Side-chain changes in a minibinder against a MarR family regulator

The target is a MarR family DNA-binding transcriptional regulator from Microbacteriaceae.

Target sequence: MPDVPDDEVDLLIDAWSRRLPTADLTPLDVMSRLRRVSIRLSKLRAGAFATAGLAAWEFDVLAALRRTDPPHELSPAQLIDQTMIGSAAMTNRLGNLSERGLIDREPNPRDGRSVIIRLTAAGAERADAAMLELVDRERLALGVLSADEVATLARLLRPLMDGR

Starting binder sequence: MSKEEIKKLREQFEKIQNEMDNTFPKLVKEYEKMIANGSSEEEIAELAEVITNFSVAQEAFDLAFHEFLILYQ

Here is the predicted structure of the unmutated complex.
């Protein structure tokens, strides 16, 4: 008894099954949907960060700092390790964040030739606002699932993340 | 790829990344001006969507550049 209309993935699988009648197309039912969900998630994230005036890379830097114990400090090398920002880009990007008043660059008190990056109060405020908005949007997006279904989905996704 | 070809491609990635980094804050500034000036909800939402789509593209580009750097480090 078909009670749910075919969606675009159902139609895609149906069309390909007629061209490849002996192929096992069941992987498409999962992987095509995951790809589409990932695209939706990207827009959801970007929209949340935009409410705080942050690009994704800005949020990534501020969040890395925010996750540390007070005074929320990391070296540029630690930021490179914890973000997807390369070493060449990090210097310029940290300058941009400092110019916006979201971080401070200070001499390392243990080594005056190195710098420490510290989150400002304004930076913490923006990072927290972005994170709260993200969590709220993610909660709404998951609202079509029960709590048990959410837990099951998280459990099932875990081995797929390893990919090795 | 030769070392010279890899270097040129890296420089092209860096140039585009810098241009996107310069563009994003200009969009945010315009958004903040609209709010301060009391622009309509429709105009504000329209620019917010532009900023969202730009940020999605910027993140995708950053990821591609990161993967390039991993491959040729």
């Amino acid at each position: 008894m078909p009670d749910v209309p075919d969606d675009e993935v159902d139609l895609l699988i149906d069309a390909w099954s007629r061209r490849l009648p002996t192929a096992d197309l069941t992987p498409l039912d999962v992987m095509s949907r995951l790809r589409r969900v990932s695209i939706r998630l990207s827009k959801l994230r970007a929209g949340a960060f935009a409410t705080a005036g942050l690009a994704a890379w800005e949020f990534d830097v501020l969040a890395a700092l925010r996750r540390t114990d007070p005074p929320h400090e990391l070296s540029p090398a630690q930021l490179i390790d914890q973000t997807m920002i390369g070493s060449a880009a990090m210097t310029n990007r940290l300058g941009n964040l400092s110019e916006r008043g979201l971080i401070d660059r200070e001499p390392n008190p243990r080594d005056g030739r190195s710098v420490i990056i510290r989150l400002t109060a304004a930076g913490a405020e923006r990072a927290d606002a972005a994170m709260l908005e993200l969590v709220d949007r993610e909660r709404l997006a998951l609202g079509v699932l029960s709590a048990d279904e959410v837990a099951t989905l998280a459990r099932l996704l875990r081995p797929l993340m390893d990919g090795r | 790829m030769s070392k010279e070809e890899i270097k040129k491609l890296r420089e092209q990635f860096e140039k585009i990344q810098n241009e996107m980094d310069n563009t994003f804050p200009k969009l945010v500034k315009e958004y903040e001006k609209m709010i301060a000036n009391g622009s309509s909800e429709e105009e504000i939402a329209e620019l917010a969507e532009v900023i969202t789509n730009f940020s999605v593209a910027q993140e995708a580009f950053d990821l591609a550049f990161h993967e390039f750097l991993i491959l040729y480090q």

Every structure, gain, loss and neutral result described here is computed rather than measured.

The first mutant makes two changes to the starting binder, which is the initial baseline: Asp21Tyr in helix 1 and Gln58Met in helix 2. Asp21 packs against and hydrogen-bonds to target Trp57 and forms a salt bridge with target Arg93, while Gln58 grazes target Ala55, Trp57 and Arg93. Predicted affinity is much lower. No reliable bound arrangement emerges, possibly because a bulky, neutral tyrosine cannot reproduce the aspartate's pairing, although Met58 may contribute.

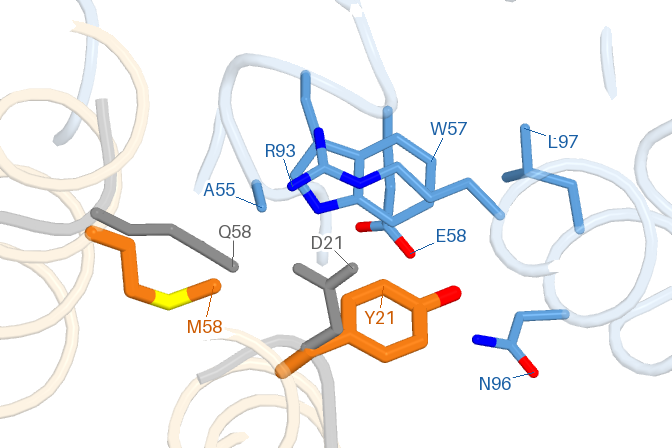
Asp21Tyr and Gln58Met near target Ala55, Trp57 and Arg93, with old side chains gray, new ones orange and target residues blue. Each close-up shows one of several predicted models, with close polar atoms joined by dashes; only those that persist from model to model count as bonds in the text.

The next mutant combines Gln17Glu in helix 1 with His66Phe in helix 2. Gln17 lies against target Arg93, and His66 against target Met84. The modelled interaction gets weaker. Both replacements keep those contacts, but binder Glu49 loses its salt bridge to target Lys43, and binder Glu59 comes close to the similarly charged target Asp60. The cost may therefore be indirect.

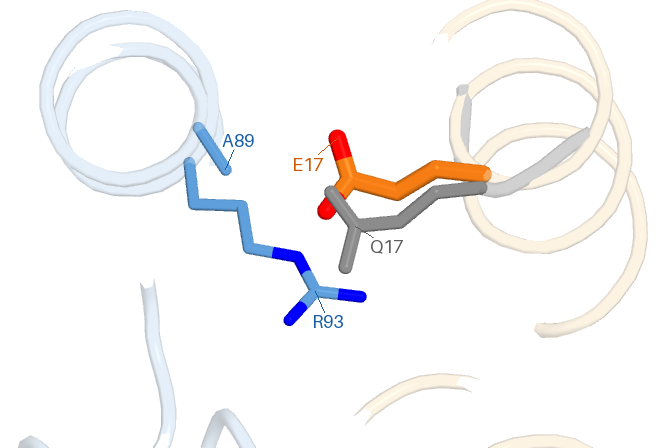
Gln17Glu beside target Ala89 and Arg93.

Ile35Lys in helix 1 and Ala48Met in helix 2 replace residues with no consistent target contact. This mutant comes out ahead in the prediction and becomes the baseline. Lys35 stays clear of the target, whereas Met48 reaches target Ala50 and Thr51. A long nonpolar side chain covering these small residues is a plausible source of the gain, but neither change is tested alone.

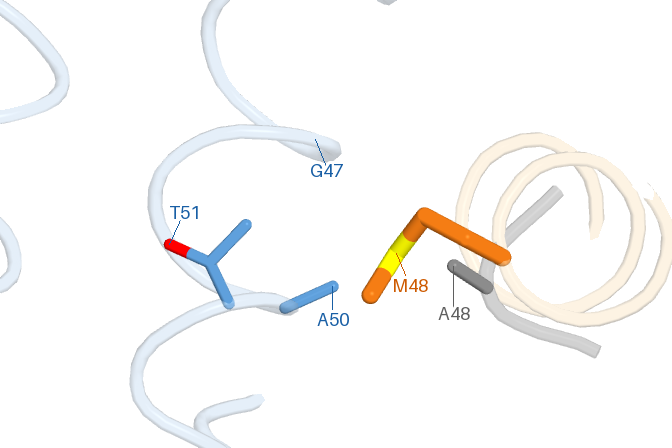
Ala48Met with target Gly47, Ala50 and Thr51.

Ser55Gly and Glu59Asp both fall in helix 2. Ser55 brushes target Ala46, Ala55 and Ala56; Glu59 forms a salt bridge with target Arg45 and rests on target Ala56, near Asp60. The pair is predicted to destabilize the complex greatly. Gly55 retains only a faint contact with Ala46, and Asp59 keeps Ala56 without reaching Arg45. Glycine may loosen the helix, so the lost bridge is not necessarily the cause.

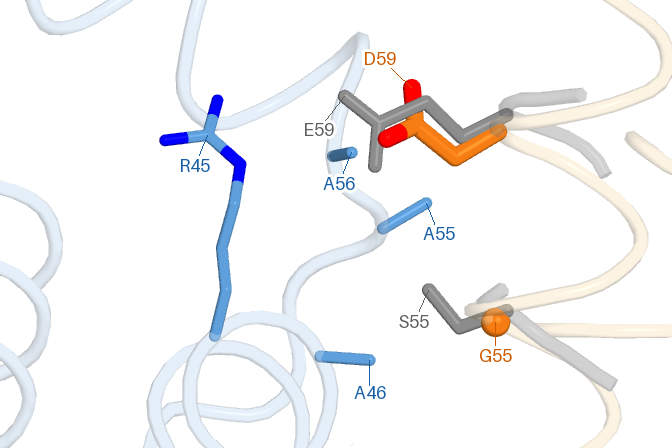
Glu59Asp and Ser55Gly near target Arg45, Ala46, Ala55 and Ala56.

Glu49Asp and Glu59Val alter the helix 2 glutamates that pair with target Lys43 and Arg45, respectively. Together they are predicted to diminish binding. Both salt bridges disappear, Val59 only skims target Ala56, and binder Thr52 loses contact with target Gly47. The shorter side chains probably lack the necessary reach, and valine is also less suited to a helix.

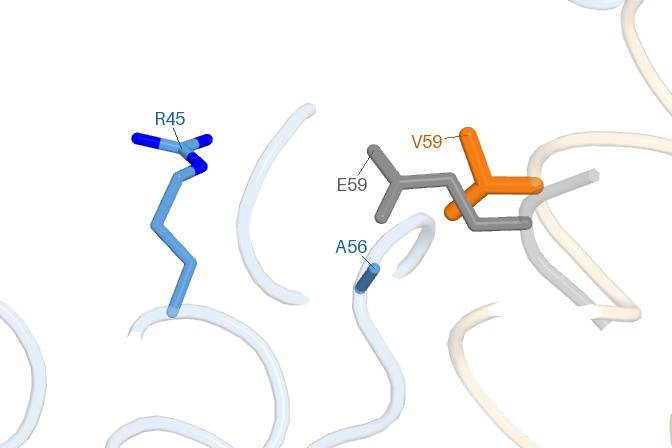
Glu59Val beside target Arg45 and Ala56.

Phe24Glu replaces a helix 1 ring lying on target Leu54 and Ala55, and Glu49Pro replaces the partner of target Lys43. The mutant falls far behind the baseline in the prediction. The binder cannot be placed with confidence. Either change could be responsible, since one puts a charge against a nonpolar patch and the other puts proline within a helix.

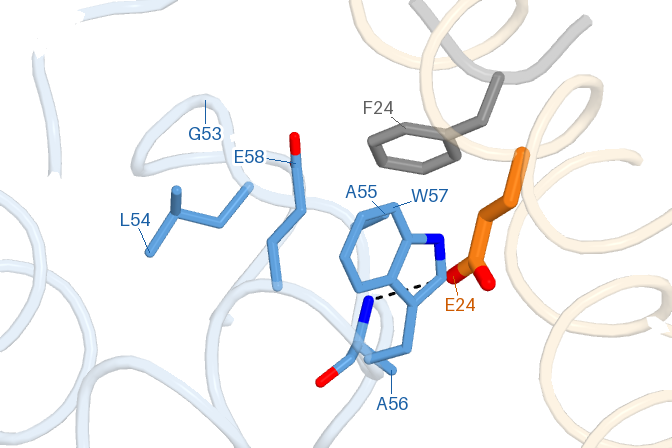
Phe24Glu with the target stretch from Gly53 to Glu58.

In helix 1, Asp21Asn changes the residue that engages target Trp57 and Arg93, while Val28Thr changes one in light contact with target Gly53. The modelled interaction becomes much weaker, and its geometry is uncertain. Asparagine keeps roughly the shape of aspartate without the charge, so this result and the Tyr21 mutant together suggest that the charge matters. A contribution from Thr28 cannot be excluded.

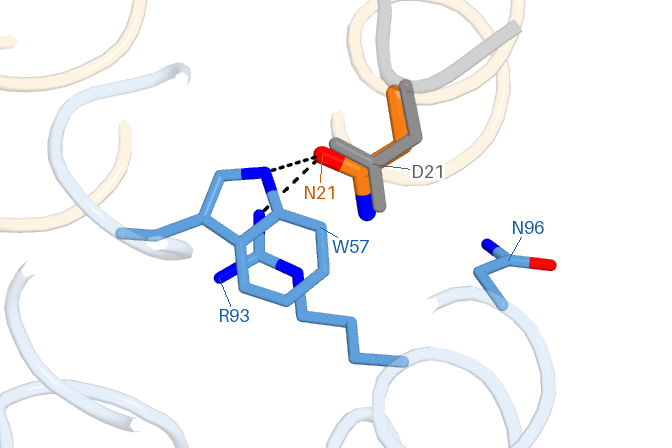
Asp21Asn near target Trp57, Arg93 and Asn96.

Glu14Arg in helix 1 is paired with Met48Val. Glu14 just reaches target Ala88, and Met48 covers target Ala50 and Thr51. Predicted affinity drops sharply. There is no dependable structure to inspect, but valine may be too short and helix-disfavoring to replace methionine, or the charge reversal at position 14 may be costly.

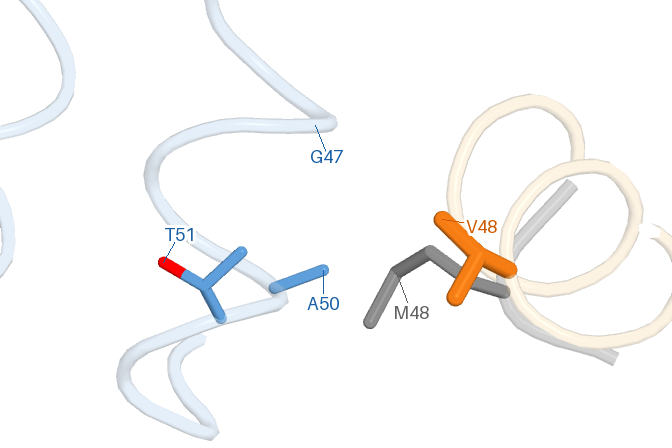
Met48Val with target Gly47, Ala50 and Thr51.

The single change Leu63Ser replaces a helix 2 leucine that sits against target Met84. It is predicted to destabilize the complex. Serine makes no lasting target contact, which suggests that the methionine needs a larger, nonpolar partner here.

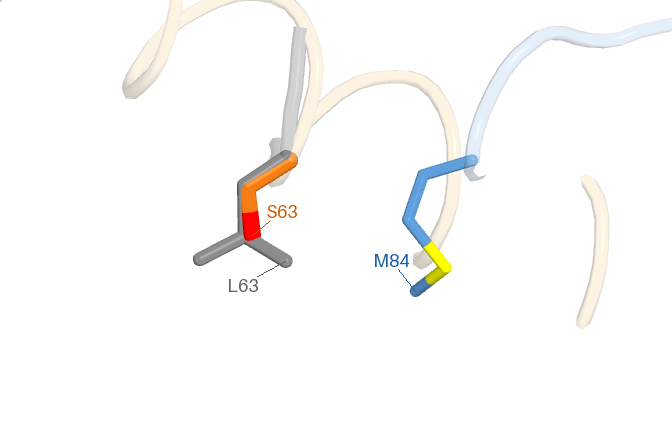
Leu63Ser beside target Met84.

Val56Glu, also made alone, changes a helix 2 residue nestled against target Ser42 and Lys43. Predicted binding is greatly diminished. Yet Glu56 keeps that packing and hydrogen-bonds to the Lys43 backbone, while binder Asn18 gains a hydrogen bond to target Asn92 and binder Asp21 packs against target Arg93. These added contacts do not explain the loss; the cost of partly burying a charge might.

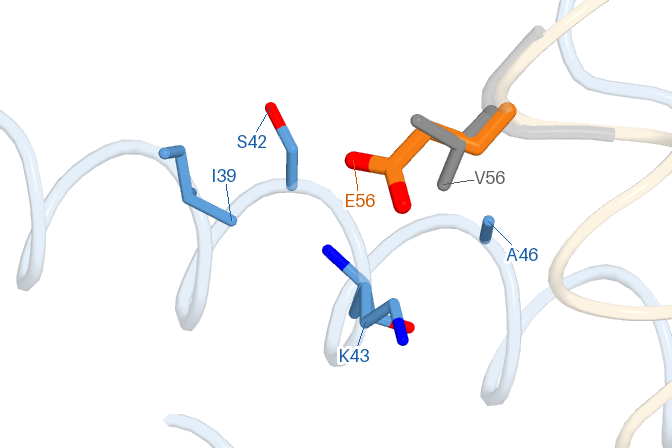
Val56Glu among target Ile39, Ser42, Lys43 and Ala46.

Pro25Arg replaces a helix 1 proline with no regular target partner, and His66Tyr changes a neighbor of target Met84. The combination is predicted to boost binding, and both changes enter the baseline. Arg25 hydrogen-bonds to the backbone of target Gly53, forms a salt bridge with target Glu58 and lies against target Arg100 despite their like charges. Tyr66 stays on Met84. The new polar contacts and removal of a helical proline offer a likely explanation, though the tyrosine's share is unknown.

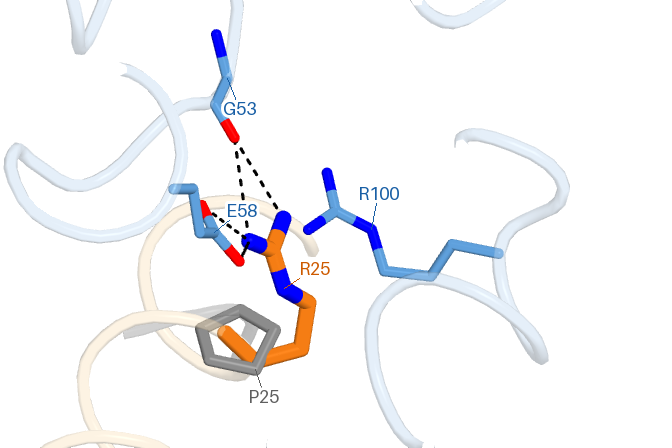
Pro25Arg with target Gly53, Glu58 and Arg100.

Glu14Ser and Gln17Tyr change the helix 1 residues that graze target Ala88 and lean on target Arg93, respectively. This mutant comes out far behind in the prediction. Ser14 loses its contact, while Tyr17 packs against target Ala89 and Arg93 and hydrogen-bonds to the latter. The contacts give no clear explanation. Both mutants lacking Glu14 fare much worse, hinting that its charge helps, but each carries another change.

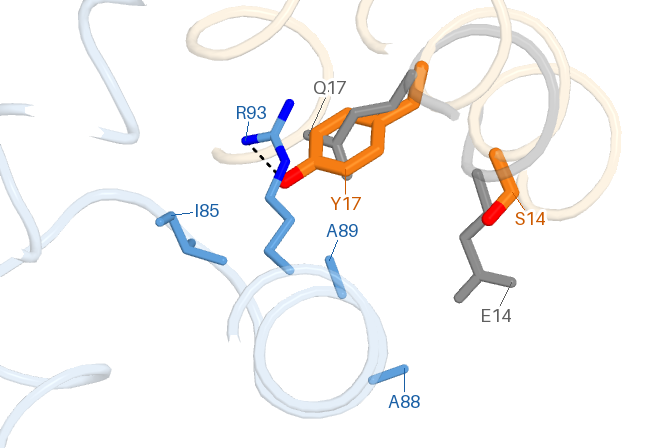
Gln17Tyr and Glu14Ser near target Ile85, Ala88, Ala89 and Arg93.

Glu59His is combined with Tyr66Phe. In the baseline, Glu59 contacts target Arg45 and Ala56, and Tyr66 contacts target Met84. Predicted affinity is essentially unchanged, and the baseline is retained. His59 keeps the Ala56 packing without the salt bridge, and Phe66 remains on Met84. Unless the changes offset each other, neither that bridge nor the tyrosine hydroxyl appears essential.

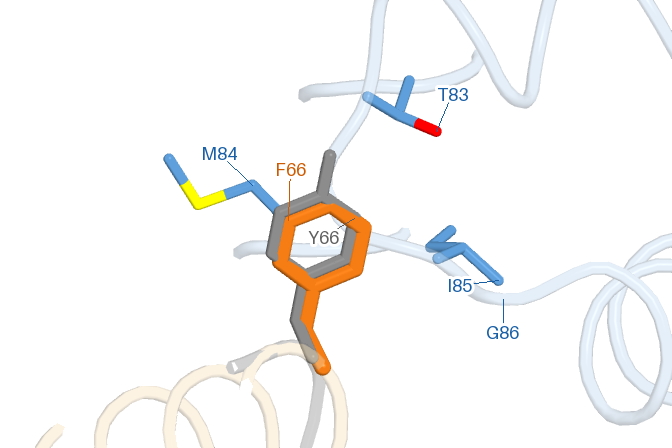
Tyr66Phe with target Thr83, Met84, Ile85 and Gly86.

Phe24Tyr and Arg25Asn alter adjacent binder residues. Phe24 covers target Gly53, Leu54 and Ala55, and Arg25 engages target Gly53, Glu58 and Arg100. The modelled interaction weakens severely, leaving no trustworthy placement of the binder. Asparagine lacks the reach and charge of arginine, and the added hydroxyl at position 24 may fit poorly; the effects cannot be separated.

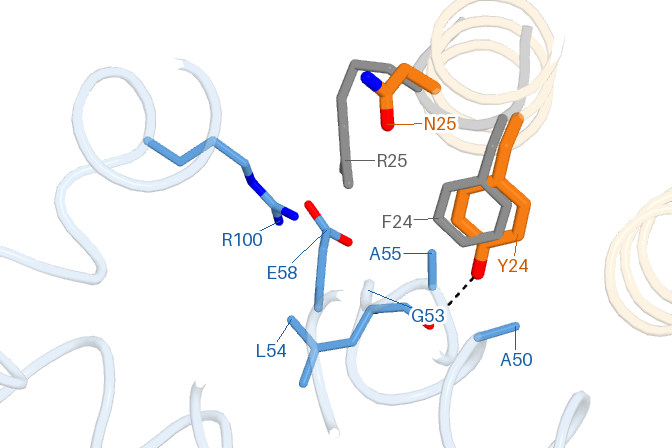
Phe24Tyr and Arg25Asn near target Gly53, Leu54, Ala55, Glu58 and Arg100.

Gln17Leu changes a neighbor of target Arg93, and Phe24Met replaces the ring over target Gly53 to Ala55. Predicted affinity is lower. Leu17 touches target Ala89 as well as Arg93, but Met24 holds only Ala55. Binder Val28, Tyr31 and Glu32 gain contacts with target Gly53, Thr51 and Arg126, respectively, while binder Met48, Glu49 and Thr52 lose theirs with target Thr51, Lys43 and Gly47. Losing the broad ring may shift how the binder sits, although Leu17 could also contribute.

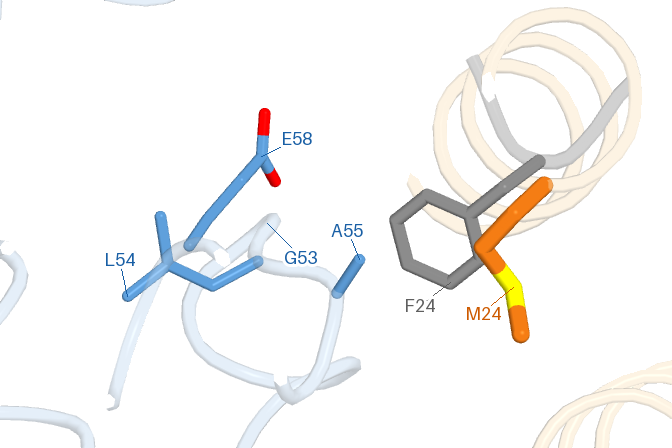
Phe24Met with target Gly53, Leu54, Ala55 and Glu58.

Leu47Gln changes a helix 2 residue that has no persistent contact with the target. It is predicted to stabilize the complex and is kept. Gln47 also stays off the target, so contacts do not account for the gain; a polar side chain may simply suit this part of the binder.

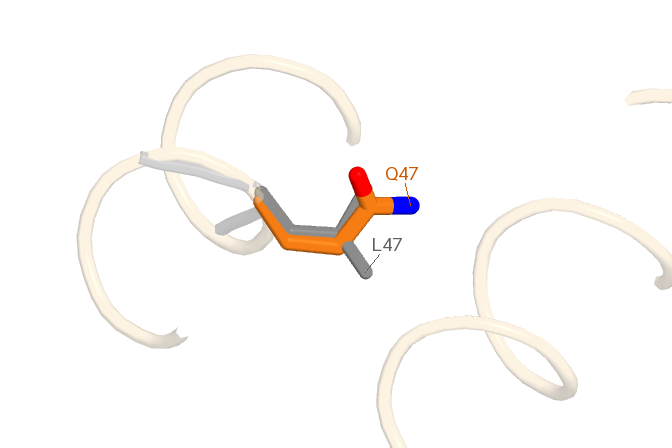
Leu47Gln, with no target residue near enough to be drawn.

The best design overall carries Pro25Arg, Ile35Lys, Leu47Gln, Ala48Met and His66Tyr. It comes out far ahead of the starting binder in the prediction, with a confidently modelled interface.

Final binder sequence: MSKEEIKKLREQFEKIQNEMDNTFRKLVKEYEKMKANGSSEEEIAEQMEVITNFSVAQEAFDLAFYEFLILYQ

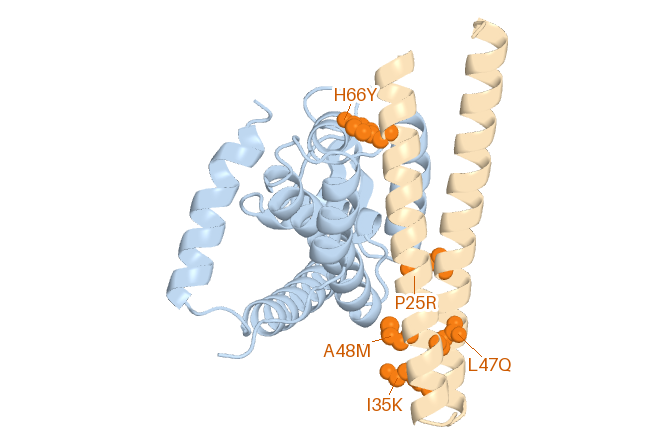
The whole final complex, with the target pale blue, the binder pale orange and side chains that differ from the start as orange spheres.

On binder helix 1, the predictions favor aspartate at 21 for target Trp57 and Arg93, phenylalanine at 24 over the target Gly53 to Ala55 loop, and arginine at 25 for target Gly53 and Glu58, with Glu14 and Gln17 retained. On helix 2, they favor nonpolar side chains at 48, 56 and 63, facing target Ala50, Lys43 and Met84, respectively, plus glutamate at 49 for Lys43 and an aromatic ring at 66 for Met84. Position 59 appears to accept glutamate or histidine, and the final model lacks its bridge to target Arg45. Binder Thr52, Asn53 and Asp62 also contact the target but are untested.

The predictions disfavor a negative charge at 56 and a small polar residue at 63. Less certainly, because the evidence comes from paired changes, they also disfavor neutralizing Asp21, replacing Phe24, shortening the side chains at 25, 48 or 49, and placing glycine or proline within helix 2.